Side-chain replacements in a nanobody designed against cobalt-precorrin 5A hydrolase

The target is cobalt-precorrin 5A hydrolase from Actinomycetes, or possibly one domain of it: MGDLVVGIGARDGVDPDTVLAAISAVVDDPTELHALATLERKATESSIAIAAAELGVPVLGFTADELSAVDVPTPSGRVAAEVGTPSVAEAAALLGAGGGDLLVRKRARNGVTVAVARNVW

The binder is a nanobody (VHH) with the starting sequence: QVQLQESGGGLVQAGGSLRLSCAASGRTLSTYAVGWFRQAPGKEREFVAAILPSSGVTYDADSVKGRFAISRDNAKNTVYLQMNSLKPEDTAVYYCAAIEKIRNLKNPESYDYWGQGTQVTVSS

In silico complex, binder last:
Amino acid sequence: MGDLVVGIGARDGVDPDTVLAAISAVVDDPTELHALATLERKATESSIAIAAAELGVPVLGFTADELSAVDVPTPSGRVAAEVGTPSVAEAAALLGAGGGDLLVRKRARNGVTVAVARNVW
Amino acid sequence: QVQLQESGGGLVQAGGSLRLSCAASGRTLSTYAVGWFRQAPGKEREFVAAILPSSGVTYDADSVKGRFAISRDNAKNTVYLQMNSLKPEDTAVYYCAAIEKIRNLKNPESYDYWGQGTQVTVSS
């Protein structure tokens, strides 16, 4: 069915509509979605869980160590310093997609960062 | 340097089950993603399943989904492939492989360390 994985980094307290808006800015056709992916602690948070339920897709959660181990093609040192784990959205998208390639580099909006990878499974 | 050794292969009738083991020495597998691949005569080595180091997230090839299950036992430094409902087309040499810097898990070229392989033969 869908083959796009959206990786998500979100500040605490972001509402589900803000998450949905960030996703819609990078995915034109929601029927192409396969899953949302994020840090494991965030995977069960209400904002991301509600957004996933609205989109009809699962949320995949990954540990910080796993996200750190992903080979992200152009990780930014400046981004790493400012947001903690470098490219959480990008690393989660890639892990959810099986380590393929990013279609959309990270984009930040209103406390939500998203990235898109194509599922290689 | 991690060394991998597969075991548990053999001859089994169609519909049967086998469990393959991938035992590691030299280093622990706890920080590695581990994959299973298989190669039938005259064919390319194909992806079977993979497991992430700590989350326990697994990936399965469509051809084995619902029949095979990959698992990890860090205390034994071993990854397993449980193979159920075996079919003659599952006949192949099965390899385990490990990678620390994660990229395309389906691609054999992504993996740094490989076992020697174990033969699985499924008779009709």
């Amino acid at each position: 069915m869908g083959d796009l994985v959206v990786g998500i980094g979100a500040r605490d307290g972001v509402d589900p509509d803000t998450v949905l808006a960030a996703i819609s800015a990078v995915v034109d056709d929601p029927t192409e979605l396969h899953a949302l992916a994020t840090l494991e602690r965030k995977a069960t948070e209400s904002s991301i869980a509600i957004a996933a339920a609205e989109l009809g897709v699962p949320v995949l959660g990954f540990t910080a160590d796993e996200l750190s181990a992903v080979d992200v093609p152009t990780p930014s040192g400046r981004v790493a310093a400012e947001v903690g784990t470098p490219s959480v959205a990008e690393a989660a998208a890639l892990l959810g997609a099986g380590g393929g390639d990013l279609l959309v580099r990270k984009r930040a909006r209103n406390g939500v960062t998203v990235a898109v990878a194509r599922n290689v499974w | 340097q991690v060394q991998l050794q597969e075991s548990g292969g053999g001859l089994v009738q169609a519909g049967g089950s086998l469990r393959l083991s991938c035992a590691a020495s030299g280093r622990t597998l706890s920080t590695y993603a581990v994959g299973w691949f298989r190669q039938a005569p005259g064919k390319e080595r194909e992806f079977v399943a993979a497991i992430l180091p700590s989350s326990g997230v697994t990936y399965d090839a469509d051809s084995v989904k619902g029949r095979f299950a990959i698992s990890r036992d860090n205390a034994k430094n071993t990854v397993y492939l449980q193979m159920n409902s075996l079919k003659p087309e599952d006949t192949a040499v099965y390899y385990c492989a490990a990678i620390e810097k994660i990229r395309n898990l389906k691609n054999p070229e992504s993996y740094d360390y490989w076992g020697q392989g174990t033969q699985v033969t499924v008779s009709s």

The site on the target comprises helical residues (D65, E66, S68, A69, L95, G96), strand residues (G61, F62) and loop residues (T63, V70, D71, G98 to D101, V120, W121). Numbering is sequential along each chain and follows no antibody scheme. All structures and binding outcomes described here are computed, and none is measured. Each mutant is compared with the parent sequence, meaning the best design so far. The starting nanobody has no reliably modelled position on the target.

1. The L52A/S55L/R103I mutant's predicted affinity for the target decreases. The replacements shrink one CDR2 side chain, make another hydrophobic and remove a positive charge from CDR3. Neither design is placed with confidence, so contacts cannot explain the decline.

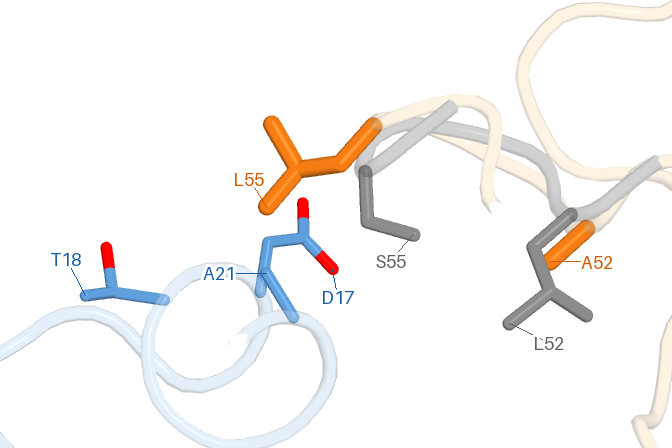
Replacements S55L and L52A near target D17, T18 and A21, with the old binder laid onto the new pose, old side chains gray, new ones orange and target residues blue. Throughout, dashed lines are the polar contacts of just the one model drawn; the text counts only contacts that most of the models share.

2. The predicted effect of T31S/P53L/K106R on affinity is beneficial, and this mutant becomes the parent sequence. A defined binding mode emerges, with CDR3 R106 resting against target W121, while CDR1 S31 and CDR2 L53 graze target A69 and E66, respectively. Removing proline may free the CDR2 backbone, but no replacement can be credited individually.

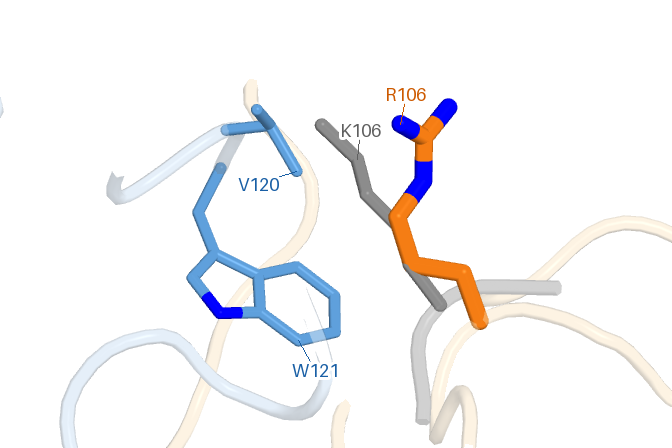
Replacement K106R beside target V120 and W121.

3. The binder is altered by L52I/K101E, and its modelled grip is greatly loosened. In the parent sequence, CDR2 L52 lies against target F62 and E66, and CDR3 K101 brushes target S68, A69 and D71. The mutant has no dependable placement. Glutamate may be repelled by D71, or the branching of isoleucine may fit poorly against F62.

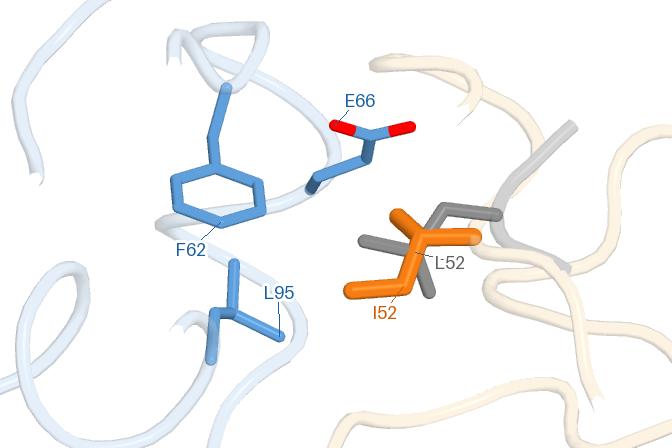
Replacement L52I, superposed on the earlier pose, with target F62, E66 and L95.

4. The Y59R mutant's predicted affinity falls sharply. CDR2 Y59 hydrogen-bonds to the backbone of target L95 and packs against G98 and W121, whereas with arginine the whole complex becomes uncertain. This isolated change suggests that a flexible, charged chain cannot substitute for a flat ring with a well-placed hydroxyl.

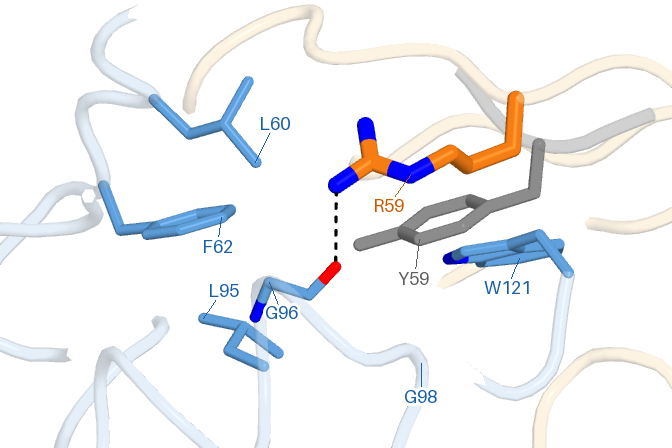
Replacement Y59R among target F62, L95, G98 and W121.

5. The expected effect of S54Y/Y59L/L105E on affinity is strongly detrimental. Beforehand, CDR2 S54 contacts target T63 and E66, and CDR3 L105 forms a backbone hydrogen bond with target G98 while sharing G98 and W121 with binder Y59. No convincing arrangement survives, perhaps because this uncharged patch loses an aromatic partner and receives a carboxylate.

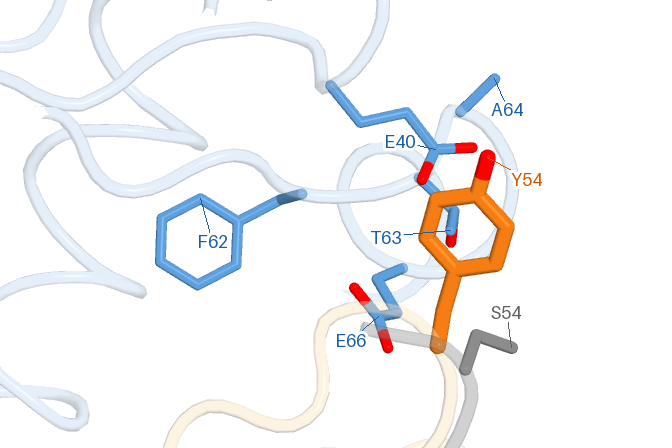
Replacement S54Y, superposed on the earlier pose, with target F62, T63 and E66.

6. The binder is altered by S54N, and its predicted grip stays about as it was. Like serine, asparagine sits against target T63 and E66 and bonds to E66 through its backbone, an interaction that needs no particular side chain. Binder R106 gains a hydrogen bond to target N119 without evident benefit, and the parent sequence is retained.

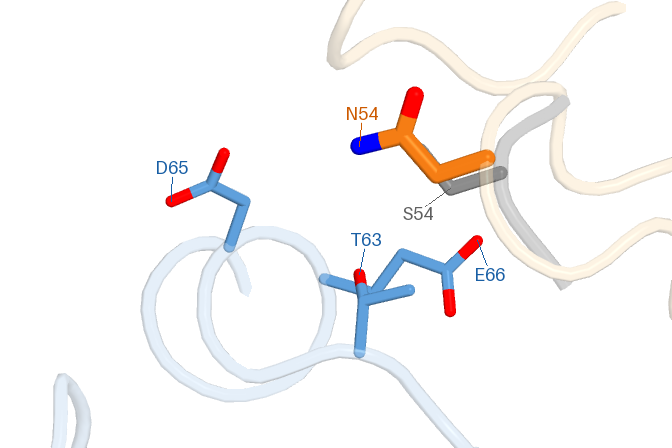
Replacement S54N beside target T63, D65 and E66.

7. The S54Y/S55H/N104Y mutant's computed affinity decreases greatly. Both CDR2 serines of the parent sequence bond to target E66 through their backbones, S55 adds a side-chain hydrogen bond, and CDR3 N104 skims target G98 and G99. The mutant cannot be positioned reliably. Its rings may crowd these contacts, and histidine lacks the hydroxyl that serves E66.

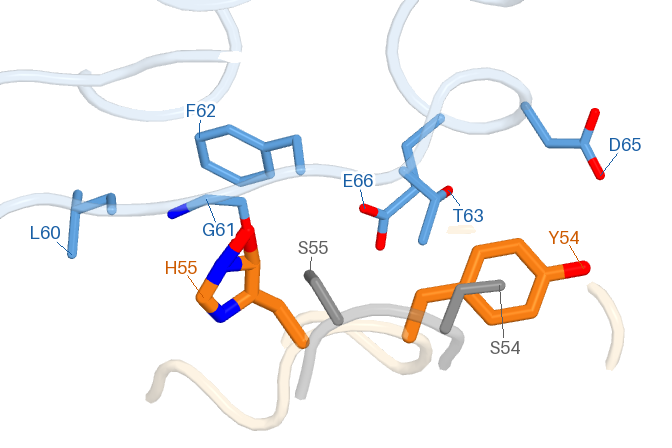
Replacements S55H and S54Y near target F62, T63, D65 and E66.

8. The predicted effect of Y59T/R103Y/L105K on affinity is severely detrimental. Binder Y59 and L105 previously cover target G98 and W121, and R103 meets target D71; afterwards the binding mode is unresolved. Losing the ring at 59, the hydrophobic chain at 105 or the charge complementary to D71 could each contribute.

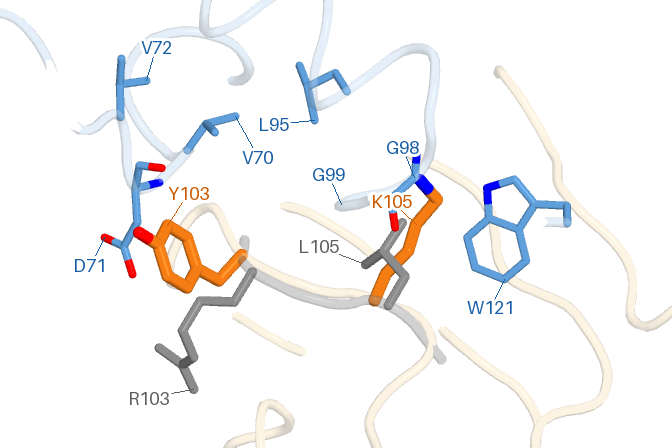
Replacements R103Y and L105K, superposed on the earlier pose, with target D71, G98 and W121.

9. The binder is altered by K101L/L105E, and its expected hold is much weaker. The light contact of binder K101 near target D71 and the packing of L105 against target G98 and W121 give way to an uncertain complex. Both replacements make CDR3 less positive, which plausibly suits this acidic site poorly.

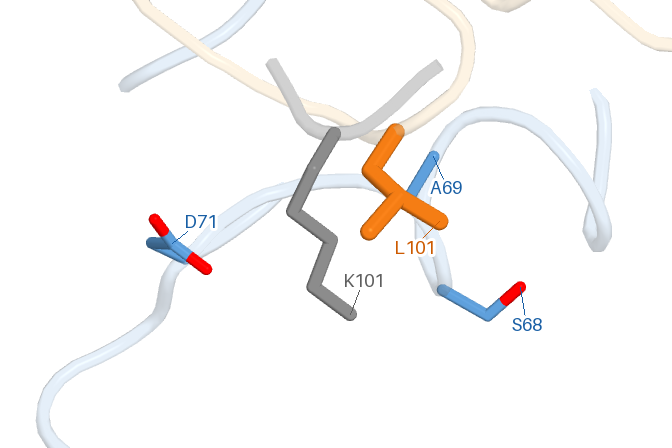
Replacement K101L, superposed on the earlier pose, with target S68, A69 and D71.

10. The N104I mutant's predicted affinity drops steeply. Binder N104 only grazes target G98 and G99, yet isoleucine leaves no trustworthy pose. So slight a contact does not explain the loss. One possibility is that the loop needs a backbone shape that a β-branched residue adopts poorly.

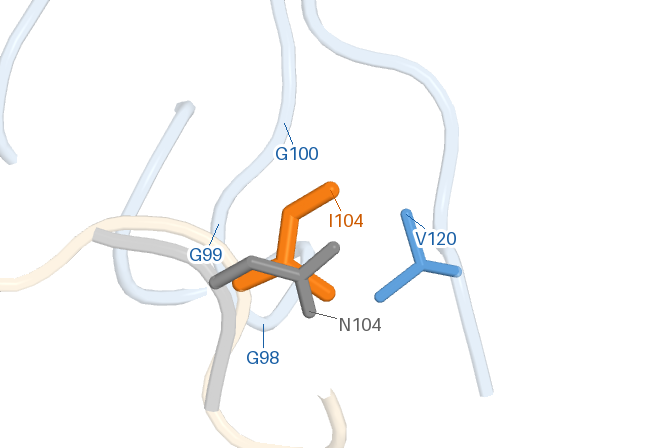
Replacement N104I near target G98, G99, G100 and V120.

11. The computed effect of S31L/I102Y/N104L on affinity is strongly detrimental. In the parent sequence, CDR3 I102 pairs its backbone with those of target A69 and D71 and nestles among A69, V70 and L95, while binder S31 and N104 make marginal contacts. The mutant has no settled orientation. Tyrosine may be too large for this hydrophobic patch, although the leucines could also be responsible.

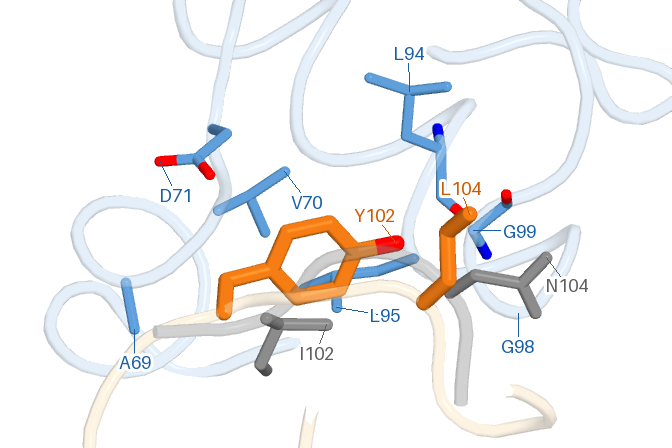
Replacements I102Y and N104L, superposed on the earlier pose, with target A69, V70, L95 and G98.

12. The binder is altered by S54L/I102R, and its modelled grip is greatly loosened. Placement becomes doubtful, leaving no assured counterpart to the bonds from binder S54 to target E66 or from I102 to target A69 and D71. Arginine probably brings excess length and charge against target V70 and L95, and leucine may crowd CDR2.

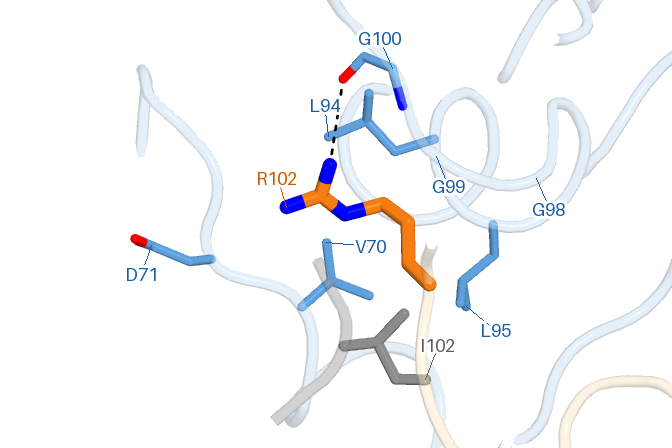
Replacement I102R among target V70, D71, L94 and L95.

13. The S55G/R103L mutant's predicted affinity decreases. The binder loses the hydroxyl that bonds to target E66 and the positive side chain lying against target D71, and its position is no longer well defined. Either acid may need its polar partner, but the two effects cannot be separated.

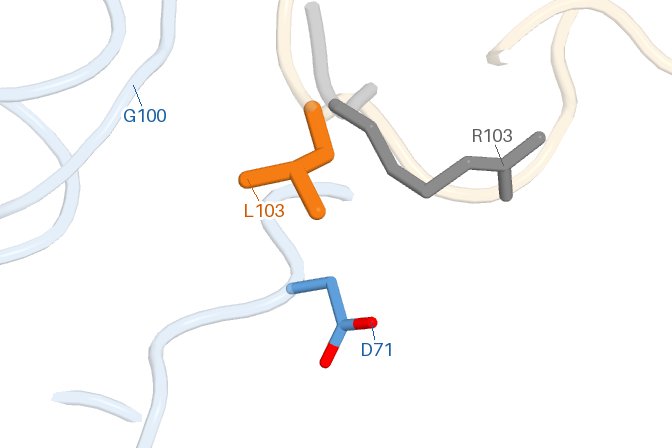
Replacement R103L beside target D71 and G100.

14. The predicted effect of S54G on affinity is strongly beneficial, and the replacement enters the parent sequence. Glycine gives up serine's packing against target T63 and E66 but keeps the backbone hydrogen bond to E66. Elsewhere, binder S30 gains a hydrogen bond to target D65, and I102 stops packing against target A69. Since asparagine is neutral here, glycine's greater backbone freedom may be what lets CDR2 settle around E66.

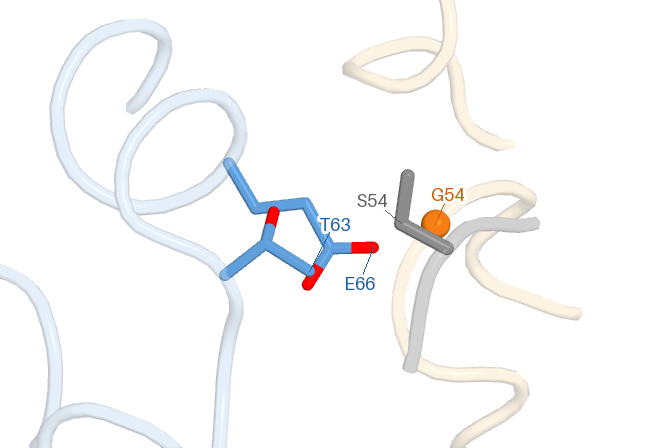
Replacement S54G beside target T63 and E66.

15. The binder is altered by Y32I/I99L, its modelled grip is tightened, and both replacements are carried forward. CDR1 I32 packs against target E66 and A69, where tyrosine has no persistent contact, while CDR3 position 99 makes no steady contact in either form. Binder R103 gains a backbone bond with target G100, although S30 and S31 lose contacts with target D65, and K101 with D71. The new packing and backbone bond may outweigh these losses, but neither replacement is tested alone.

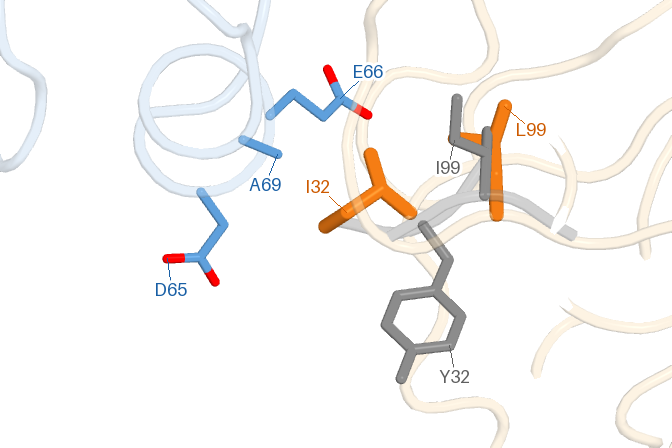
Replacements Y32I and I99L with target D65, E66 and A69.

16. The L105Q mutant's expected affinity decreases greatly. Glutamine still lies against target G98 and also reaches W121, but the backbone bonds from binder 105 to target G98 and from R103 to target G100 disappear. Leucine's nonpolar chain seems to hold CDR3 in register with this glycine-rich loop, a role that extra contact does not replace.

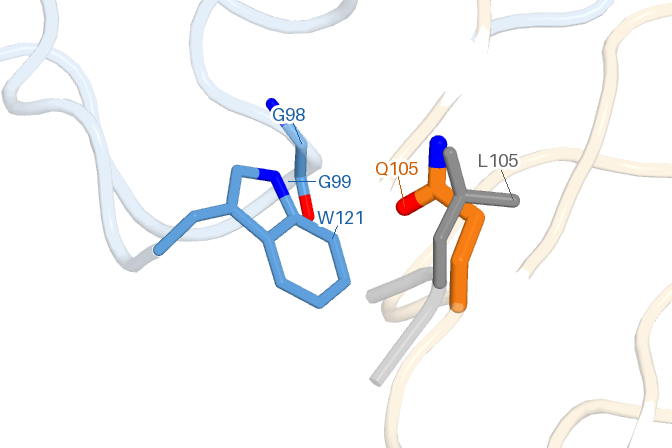
Replacement L105Q near target G98, G99 and W121.

17. The predicted effect of I102V/N104R/R106V on affinity is beneficial, and the mutant becomes the parent sequence. Binder V102 keeps both backbone bonds and the packing against target L95, though not V70. R104 rests on target G100, where asparagine only skims G98 and G99, and V106 meets target V120 as well as W121. Binder Y59 loses its packing against target G98. A better hydrophobic match at 106 and a longer reach at 104 are plausible but inseparable causes.

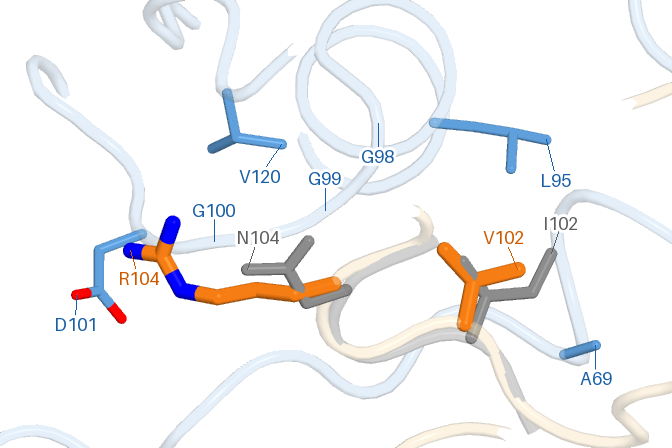
Replacements I102V and N104R with target A69, L95, G99 and G100.

The best design overall carries T31S/Y32I/P53L/S54G/I99L/I102V/N104R/K106V, has a confidently modelled interface and is predicted to bind far better than the starting nanobody. Its sequence is: QVQLQESGGGLVQAGGSLRLSCAASGRTLSSIAVGWFRQAPGKEREFVAAILLGSGVTYDADSVKGRFAISRDNAKNTVYLQMNSLKPEDTAVYYCAALEKVRRLVNPESYDYWGQGTQVTVSS

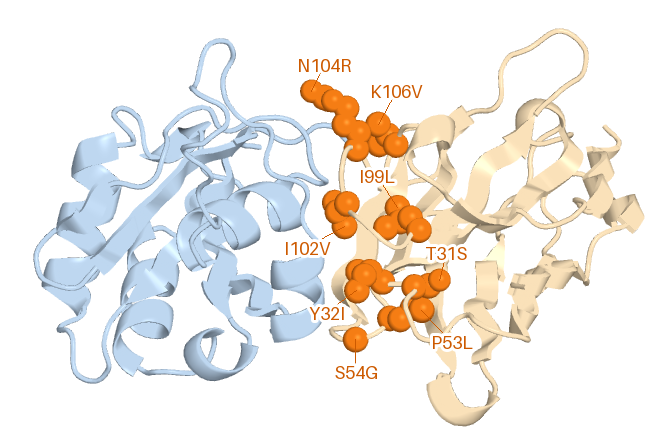
The final complex, with the target pale blue, the binder pale orange and side chains that differ from the start as orange spheres.

The predictions favor a binder whose CDR3 pairs with the target backbone, joining position 102 to A69 and D71, 103 to G100 and 105 to G98. The preferred side chains are a compact aliphatic residue at 102 against target L95, arginine at 103 for a salt bridge with D71, and leucine at 105. Binder K101, R104 and V106 extend this surface over target A69, G100, V120 and W121, although their individual contributions are not isolated.

In CDR2, the predictions favor glycine at 54 and serine at 55 to hydrogen-bond with target E66, and tyrosine at 59 to span the target's L95 backbone and W121. Aliphatic binder residues complete the interface, with L52 and V57 on target F62 and CDR1 I32 on E66 and A69. The clearest replacements to avoid are arginine at 59, isoleucine at 104 and glutamine at 105. Combined mutants also argue, less directly, against bulk at 54, 55 or 102, charge at 102 or 105, and removal of the positive residues near target D71.